A binder for this site on a plasmid stabilization protein from Bacillaceae faces a mixed chemical problem. Hydrophobic side chains from a strand and its neighbouring helices lie among lysines, an arginine and aspartates. How do you cover the oily surface without burying a charge that has no partner?

The target sequence is: MYDIIFSKQAKKFIDKQDKVTKKRLRNAMLELSENPYRAKDVKKLKGDKAYRKRVANFRIIFDIIDQKLVVNVLKVDNRGQVYRK

We start from this 68-residue minibinder: QMSPEEMEALAKRLAEQSDSVEAFLEATSVYYARLGAQHGKRAKQFFTLFDAMVEAEEDLRERLRAQQ

Predicted complex (target, then binder):
């Protein structure tokens, strides 16, 4: 399994979410930990070495450090949609 | 290496020592950082710690509501 580390931004974003959303994001990170190369809804970001996994209304931006078996969760946010009101 | 029971006890202790959810959440950062720095750590410890912290946060929120 790949070890998970998360950035300050990623932790801060997850901390703001309700329990149901935290568990959904937790399960997405577990899928990445088991095999980031076979996880669903993953694409490589254009012009970047990082990847994006989509989870409901959220996305997880991560990179993979294969020599250490680490998935580095760089950012979690809403899927690029701007919500007004 | 902490056991699931020790992680649960840690999370409960942090919640008991916290006067606000923000203080609790800030205190948890140290333990995620320590886990990430540990030689020989396992991925399952991250998820066990995460689950313990989520449950302790909920218990803290309930306690603070009851205190008004």
């Amino acid at each position: 399994m790949y070890d998970i580390i998360f950035s300050k931004q990623a932790k801060k974003f997850i901390d703001k979410q309700d329990k149901v959303t935290k568990k959904r994001l937790r399960n997405a990170m577990l899928e990445l930990s088991e095999n980031p190369y076979r996880a669903k809804d993953v694409k490589k970001l254009k012009g970047d070495k990082a990847y994006r996994k989509r989870v409901a209304n959220f996305r997880i931006i991560f990179d993979i450090i294969d020599q250490k078996l680490v998935v580095n969760v760089l950012k979690v946010d809403n899927r690029g949609q701007v919500y007004r009101k | 290496q902490m056991s699931p029971e020790e992680m649960e006890a840690l999370a409960k202790r942090l919640a008991e020592q916290s006067d606000s959810v923000e203080a609790f959440l800030e205190a948890t950062s140290v333990y995620y950082a320590r886990l990430g720095a540990q030689h020989g750590k396992r991925a399952k410890q991250f998820f066990t710690l995460f689950d313990a912290m989520v449950e302790a946060e909920e218990d803290l929120r309930e306690r603070l509501r009851a205190q008004q």

Its second and third helices face the target. Every verdict on binding comes from a predicted interface, so structures and outcomes alike are computed, not measured. Each variant is built on the incumbent, the best design so far, and compared with it.

What verdict would you give E55->A + E58->N for binding the target? Unfavourable; predicted binding goes far down. In the starting design's third helix, E55 forms salt bridges with target K19 and K23, while E58 rests against K19. The variant cannot be placed reliably on the target, so we have no new contacts to read. Removing two acids beside these lysines may cost too much attraction at once, but we cannot blame either mutation alone.

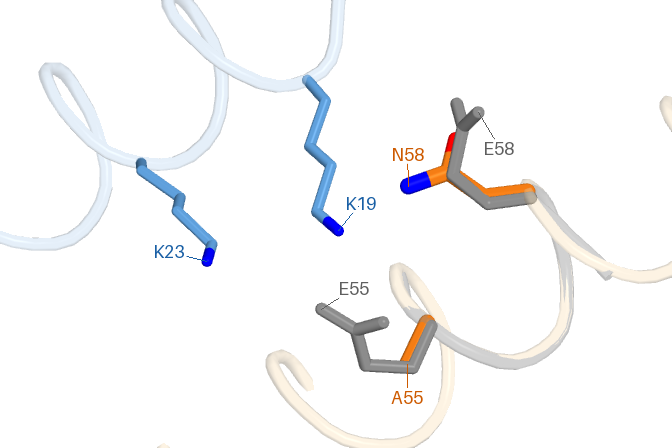
E55->A + E58->N is laid onto the earlier pose near target K19 and K23, with old side chains gray, new ones orange and target residues blue. Only one of the repeated predictions is pictured each time, with dashes for its possible hydrogen bonds; the description keeps to bonds found in a majority of the models.

Does F50->R make this a weaker binder? Yes, a far weaker one in the prediction. F50, on the third helix, lies against target F6, I14, K22 and R26, and with arginine no dependable complex emerges. A phenyl ring suits both hydrophobic residues and the carbon stems of basic ones. Arginine probably spoils that packing while bringing positive charge to an already positive patch.

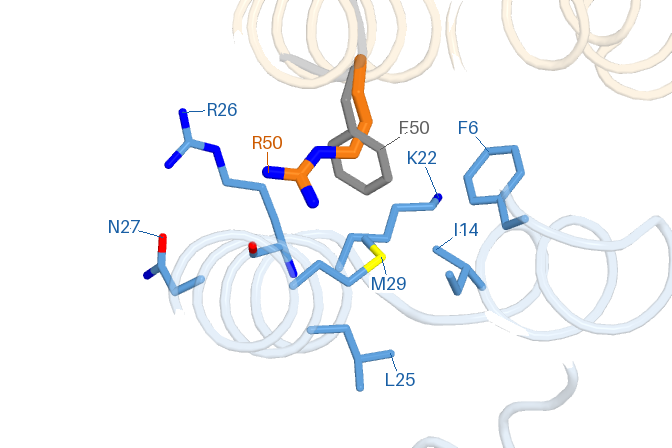
F50->R is laid onto the earlier pose among target residues including F6, I14, K22 and R26.

Does binding get worse or better with L25->H + G36->E? Better, the prediction says. Both positions are on the second helix. H25 keeps leucine's backbone hydrogen bond to target K11 and its contact with D15. G36 only grazes target I5, whereas E36 has a side chain to lay against it. Binder R61 also comes close to the like charge of target K22. Extra packing or a steadier helix without glycine could help, though the mutations are not separated. Both carry forward in the new incumbent.

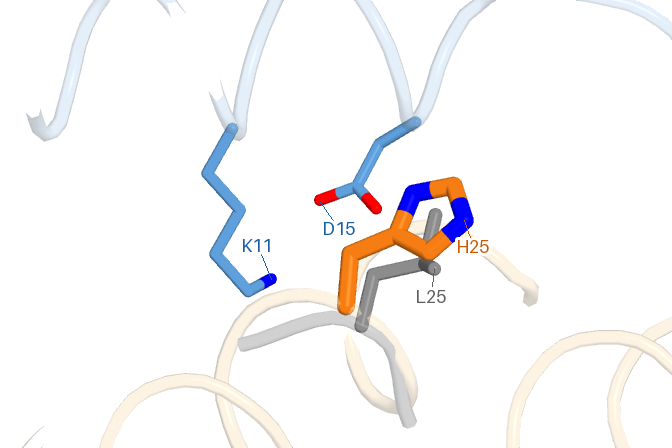
L25->H is shown with target K11 and D15.

Does T28->E + E57->Q leave affinity intact? No, computed affinity drops sharply. On the second helix, position 28 trades a hydrogen bond to target K11 for packing and a salt bridge, but its new charge sits near target D15. On the third, position 57's salt bridge to target K22 becomes a hydrogen bond. Binder H25 and S29 lose their hold on K11, although H25 gains a hydrogen bond to D15 and binder K41 a backbone one to target D3. Repulsion and the lost K22 charge pair may together outweigh the gains.

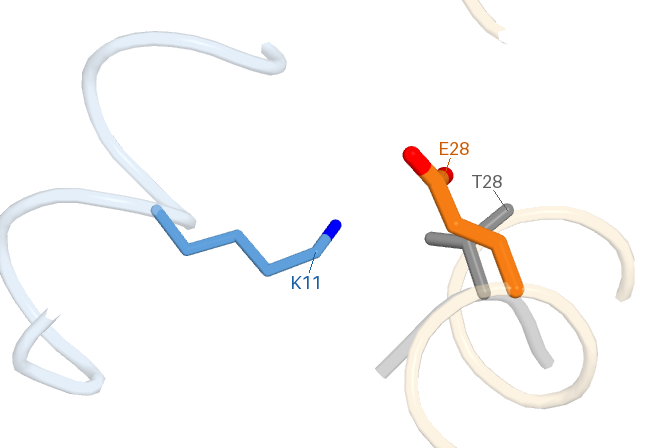
T28->E is shown with target K11.

Does E57->Y improve binding, or is it a liability? It is predicted to be a severe liability. The glutamate that pairs with target K22 is gone, and the variant has no convincing placement. Both variants that remove this acid fare badly, which suggests that the charge matters, though tyrosine's bulk may add trouble.

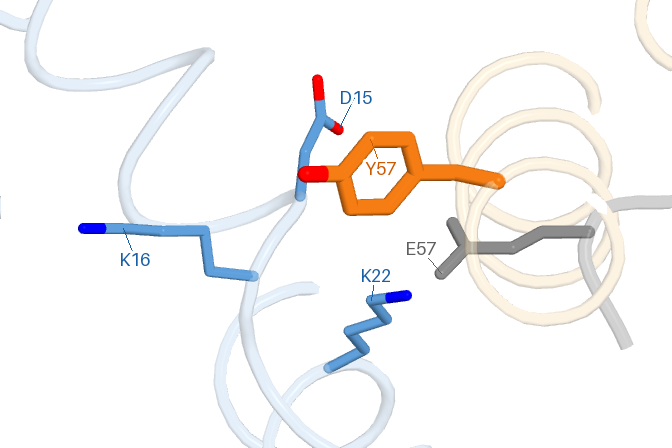
E57->Y is shown with target D15, K16 and K22.

How would you judge T28->I + V54->L? Unfavourable; modelled binding falls steeply. Isoleucine lacks the hydroxyl with which T28 can hydrogen bond to target K11. Leucine reaches farther than V54, which sits on the third helix against target K19 and K22. Either change could hurt, and the modelled complex is too uncertain to tell us which.

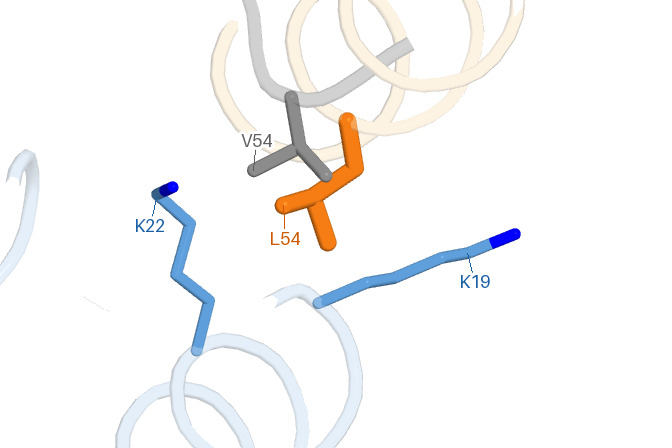
V54->L is shown with target K19 and K22.

Would you expect V54->Y to weaken the binder? Yes, it is predicted to be much weaker. Valine's fit against target K19 and K22 gives way to no reliable arrangement at all. Here position 54 changes alone, and a reasonable inference is that the space beside those lysine stems cannot take a large ring.

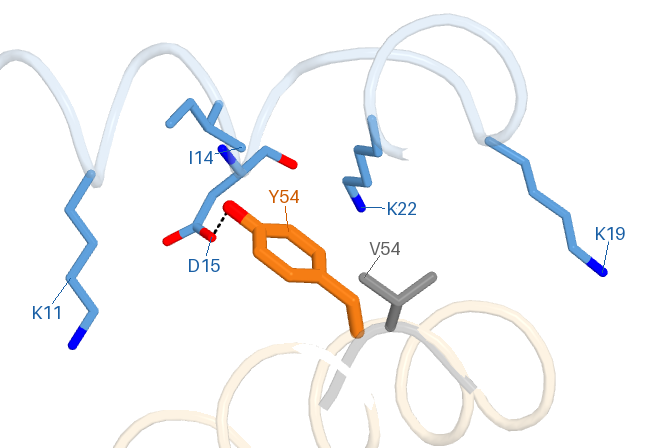
V54->Y is shown with target K11, I14, D15, K19 and K22.

Is binding better or worse with E36->I + F47->L? Much worse, by prediction. Position 36 touches target I5 either way. On the third helix, however, F47 spans target I4, R26, M29, L30 and S33, while leucine reaches only R26 and L30. That shrunken footprint is the likelier cause, though the pair leaves it unproven. One hydrophobic side chain need not fill the space of another.

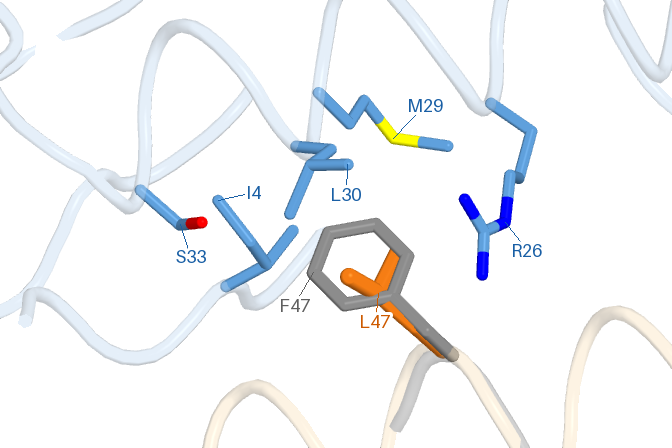
F47->L is shown with target I4, R26, M29, L30 and S33.

Is affinity unchanged by K44->E? No, predicted affinity actually increases. Neither residue at this third-helix position keeps a contact with the target, so contacts do not explain the gain. Reversing the charge may suit a lysine-rich partner at a distance. E44 joins H25 and E36 in the incumbent.

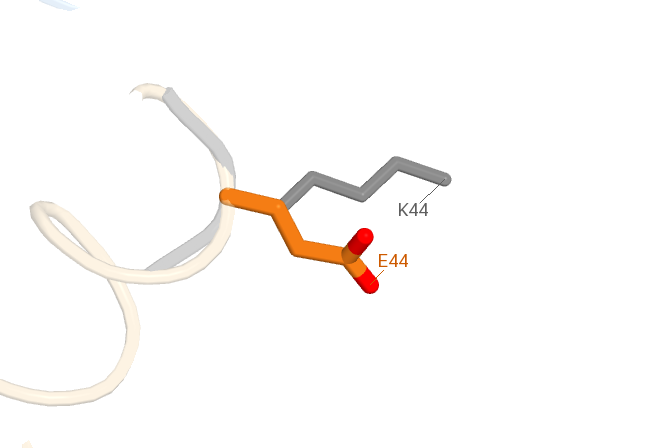
K44->E is shown with no target residue near enough to draw.

Is Y31->A a help or a liability? Neither; it is about neutral in the prediction. This second-helix position makes no lasting target contact as tyrosine or alanine. Binder S29 stops resting on target K11, and binder R61 is no longer close to target K22. The ring appears dispensable for the interface, but the incumbent keeps it.

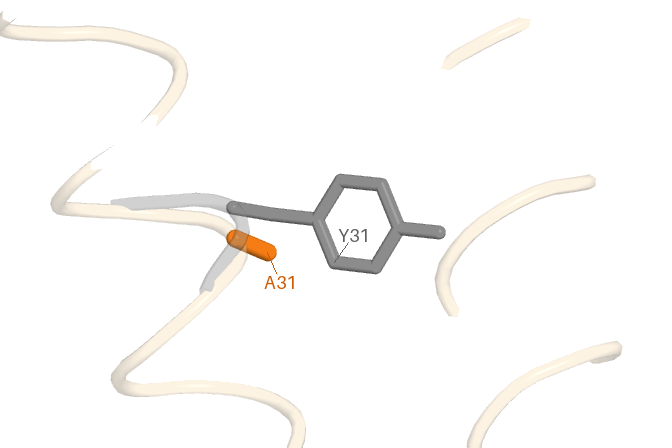
Y31->A is shown with no target residue within drawing range.

What is your verdict on E58->Y? Unfavourable; computed binding goes down a long way. E58 lies against target K19, and with tyrosine the binder finds no trustworthy position. The ring may be awkward to accommodate beside that lysine, but we have no new contacts to confirm this.

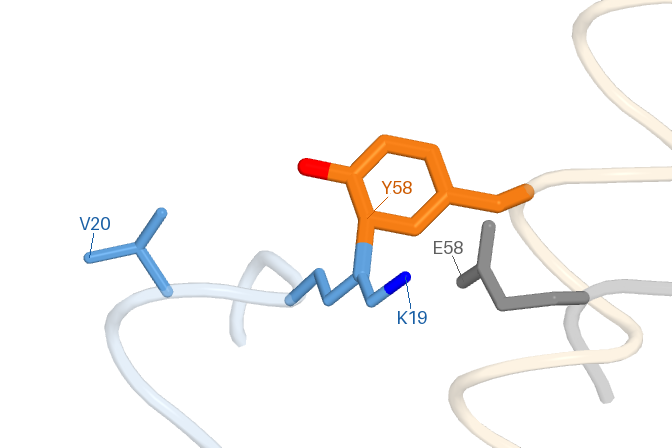
E58->Y is shown with target K19 and V20.

Can you tell me whether R42->E makes a weaker binder? Yes, far weaker, as modelled. R42, in the loop between the two contacting helices, makes a backbone hydrogen bond to target D3. The variant's placement is uncertain. A backbone bond does not require arginine, so the more plausible problem is repulsion between the new glutamate and D3.

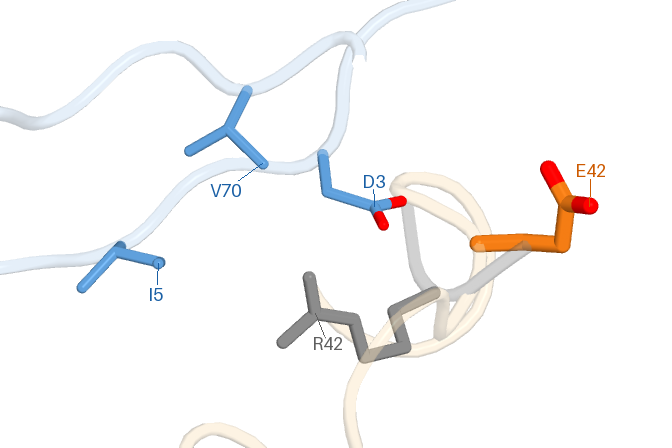
R42->E is shown with target D3, I5 and V70.

Which way does binding go with H39->P? It gets better, according to the prediction. This loop position has no steady partner on the target before or after, so the contacts offer no explanation. Proline restricts the backbone and might hold the loop in a useful shape. P39 is carried into the incumbent.

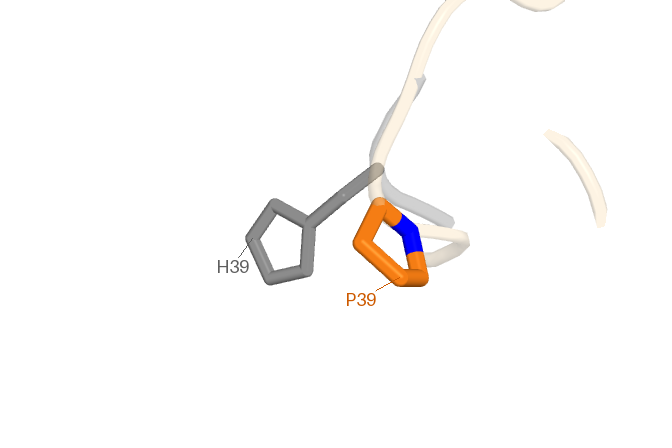
H39->P is shown with no target residue close enough to include.

Does E55->Y leave affinity intact? Yes, predicted affinity is essentially intact. The salt bridges to target K19 and K23 disappear, and tyrosine puts no stable contact in their place. Exposed salt bridges often earn little because water competes for both charges, and that may apply here. Losing these bridges therefore seems insufficient to explain the earlier E55->A + E58->N result. The incumbent retains E55.

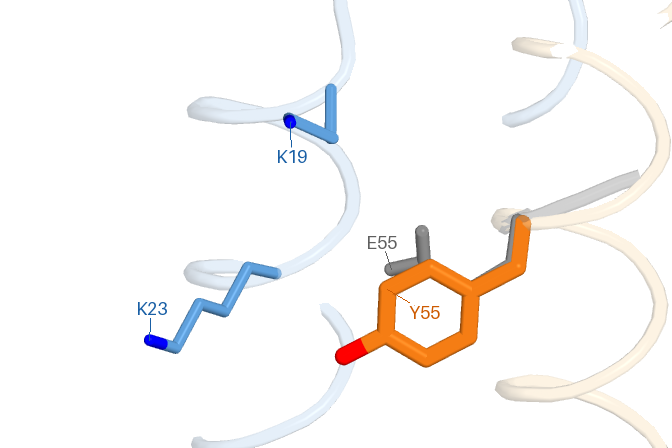
E55->Y is shown with target K19 and K23.

Does R42->P improve binding or harm it? Neither; modelled binding is about the same. Proline gives up the backbone hydrogen bond and only brushes target D3, but binder K41 gains a salt bridge to that aspartate, perhaps compensating. This supports the idea that R42->E suffers from adding an acid more than from losing arginine. R42 stays.

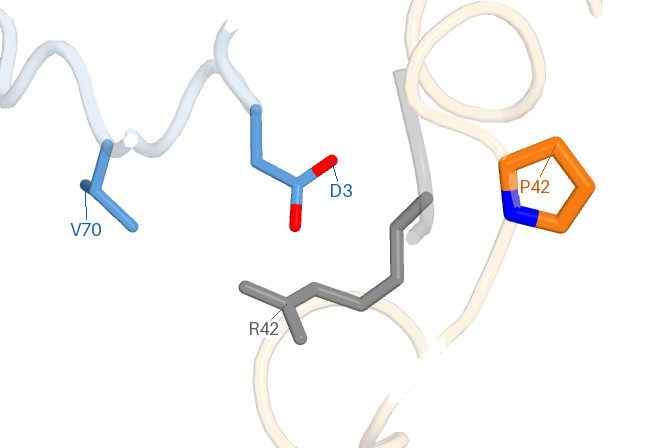
R42->P is shown with target D3 and V70.

What verdict does K41->E + F47->V deserve? Unfavourable; predicted binding falls heavily. Loop residue K41 skims target M1, D3 and L69, and E41 skims only D3. Valine at 47 keeps target R26 and L30 but loses I4, M29 and S33. Packing also lapses between binder S29, E36 and F50 and target K11, I5 and M29, respectively. Again a smaller residue at 47 accompanies a large loss, although an acid near D3 may share the blame.

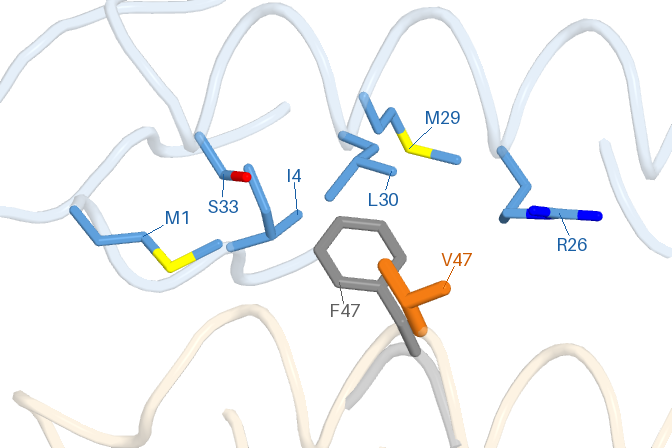
F47->V is shown with target M1, I4, R26, M29, L30 and S33.

Is the binder weaker with S29->D + E58->Q? Not weaker, just about equivalent in the prediction. On the second helix, D29 still lies against target K11 and swaps serine's hydrogen bond for a salt bridge, possibly offset by the nearby negative charge of target D15. Q58 rests on target K19 as glutamate does, hinting that shape matters more than charge there. Neither mutation is kept.

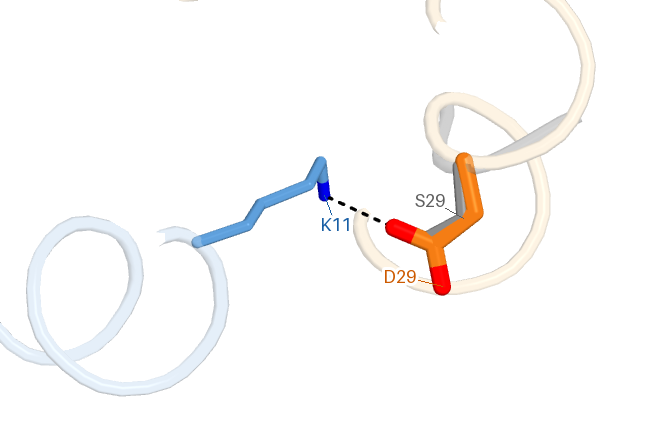
S29->D is shown with target K11.

Does binding get worse or better with F46->I? Worse, as computed. F46, on the third helix, covers target I4, F6 and M29, whereas isoleucine reaches only I4. Binder Y32 also loses target F6, and binder F50 loses target M29. The ring seems both to fill hydrophobic space and to support its neighbours' packing.

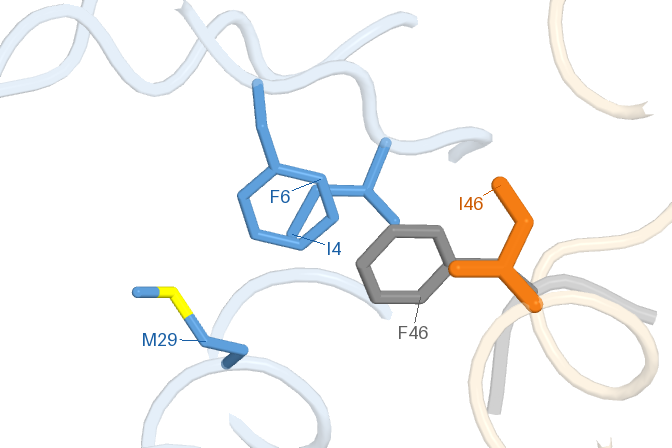
F46->I is shown with target I4, F6 and M29.

Does E36->F preserve affinity? Yes, modelled affinity is roughly unchanged. Phenylalanine keeps the contact with target I5 and adds F6, yet the extra contact brings no clear benefit. This position apparently accepts quite different side chains, and the incumbent keeps E36.

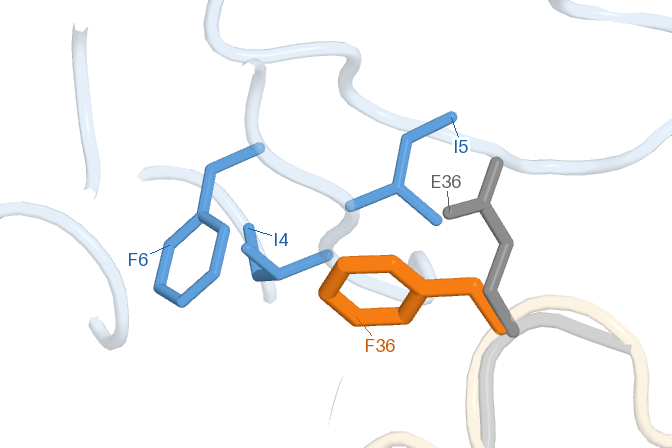
E36->F is shown with target I4, I5 and F6.

The best design overall carries L25->H + G36->E + H39->P + K44->E. It is predicted to bind far better than the start, with a confidently modelled interface.

Its sequence is: QMSPEEMEALAKRLAEQSDSVEAFHEATSVYYARLEAQPGKRAEQFFTLFDAMVEAEEDLRERLRAQQ

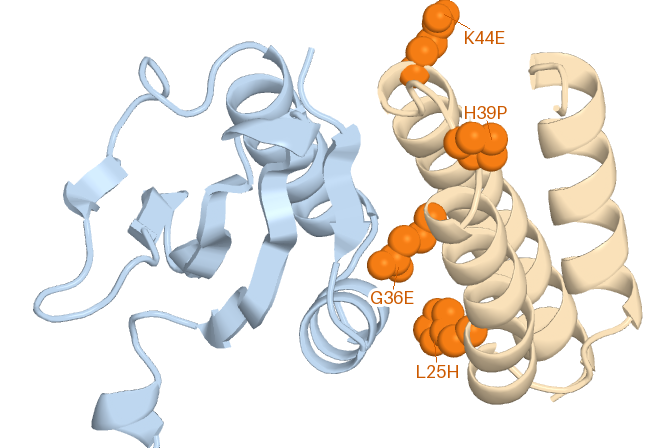
The whole final complex is shown with the target pale blue, the binder pale orange and the side chains that differ from the start as orange spheres.

So what does this target want from a binder? The predictions favour an aromatic core of binder F46, F47 and F50, spread over target I4, F6, I14, R26, M29 and L30. They disfavour arginine at 50 and a smaller aliphatic residue at 46, and probably at 47 too, although that position changes only in paired mutations.

Around the core, they favour a compact valine at binder position 54, an acid at 57 facing target K22, and glutamate or perhaps glutamine at 58. Tyrosine is best avoided at all three. Binder D51 and E55 also pair with the target's basic residues, but D51 is untested and E55 appears replaceable. On the second helix, the favoured design offers target K11 the small hydroxyl groups of T28 and S29, lays Y32 against target F6, and carries H25 and E36, which help as a pair.

Finally, binder R42 and A43 meet target D3 through backbone hydrogen bonds, and the predictions argue against an acid at 42. They favour proline at 39 and glutamate at 44, so loop shape and overall charge may deserve attention even where a side chain makes no steady contact with the target.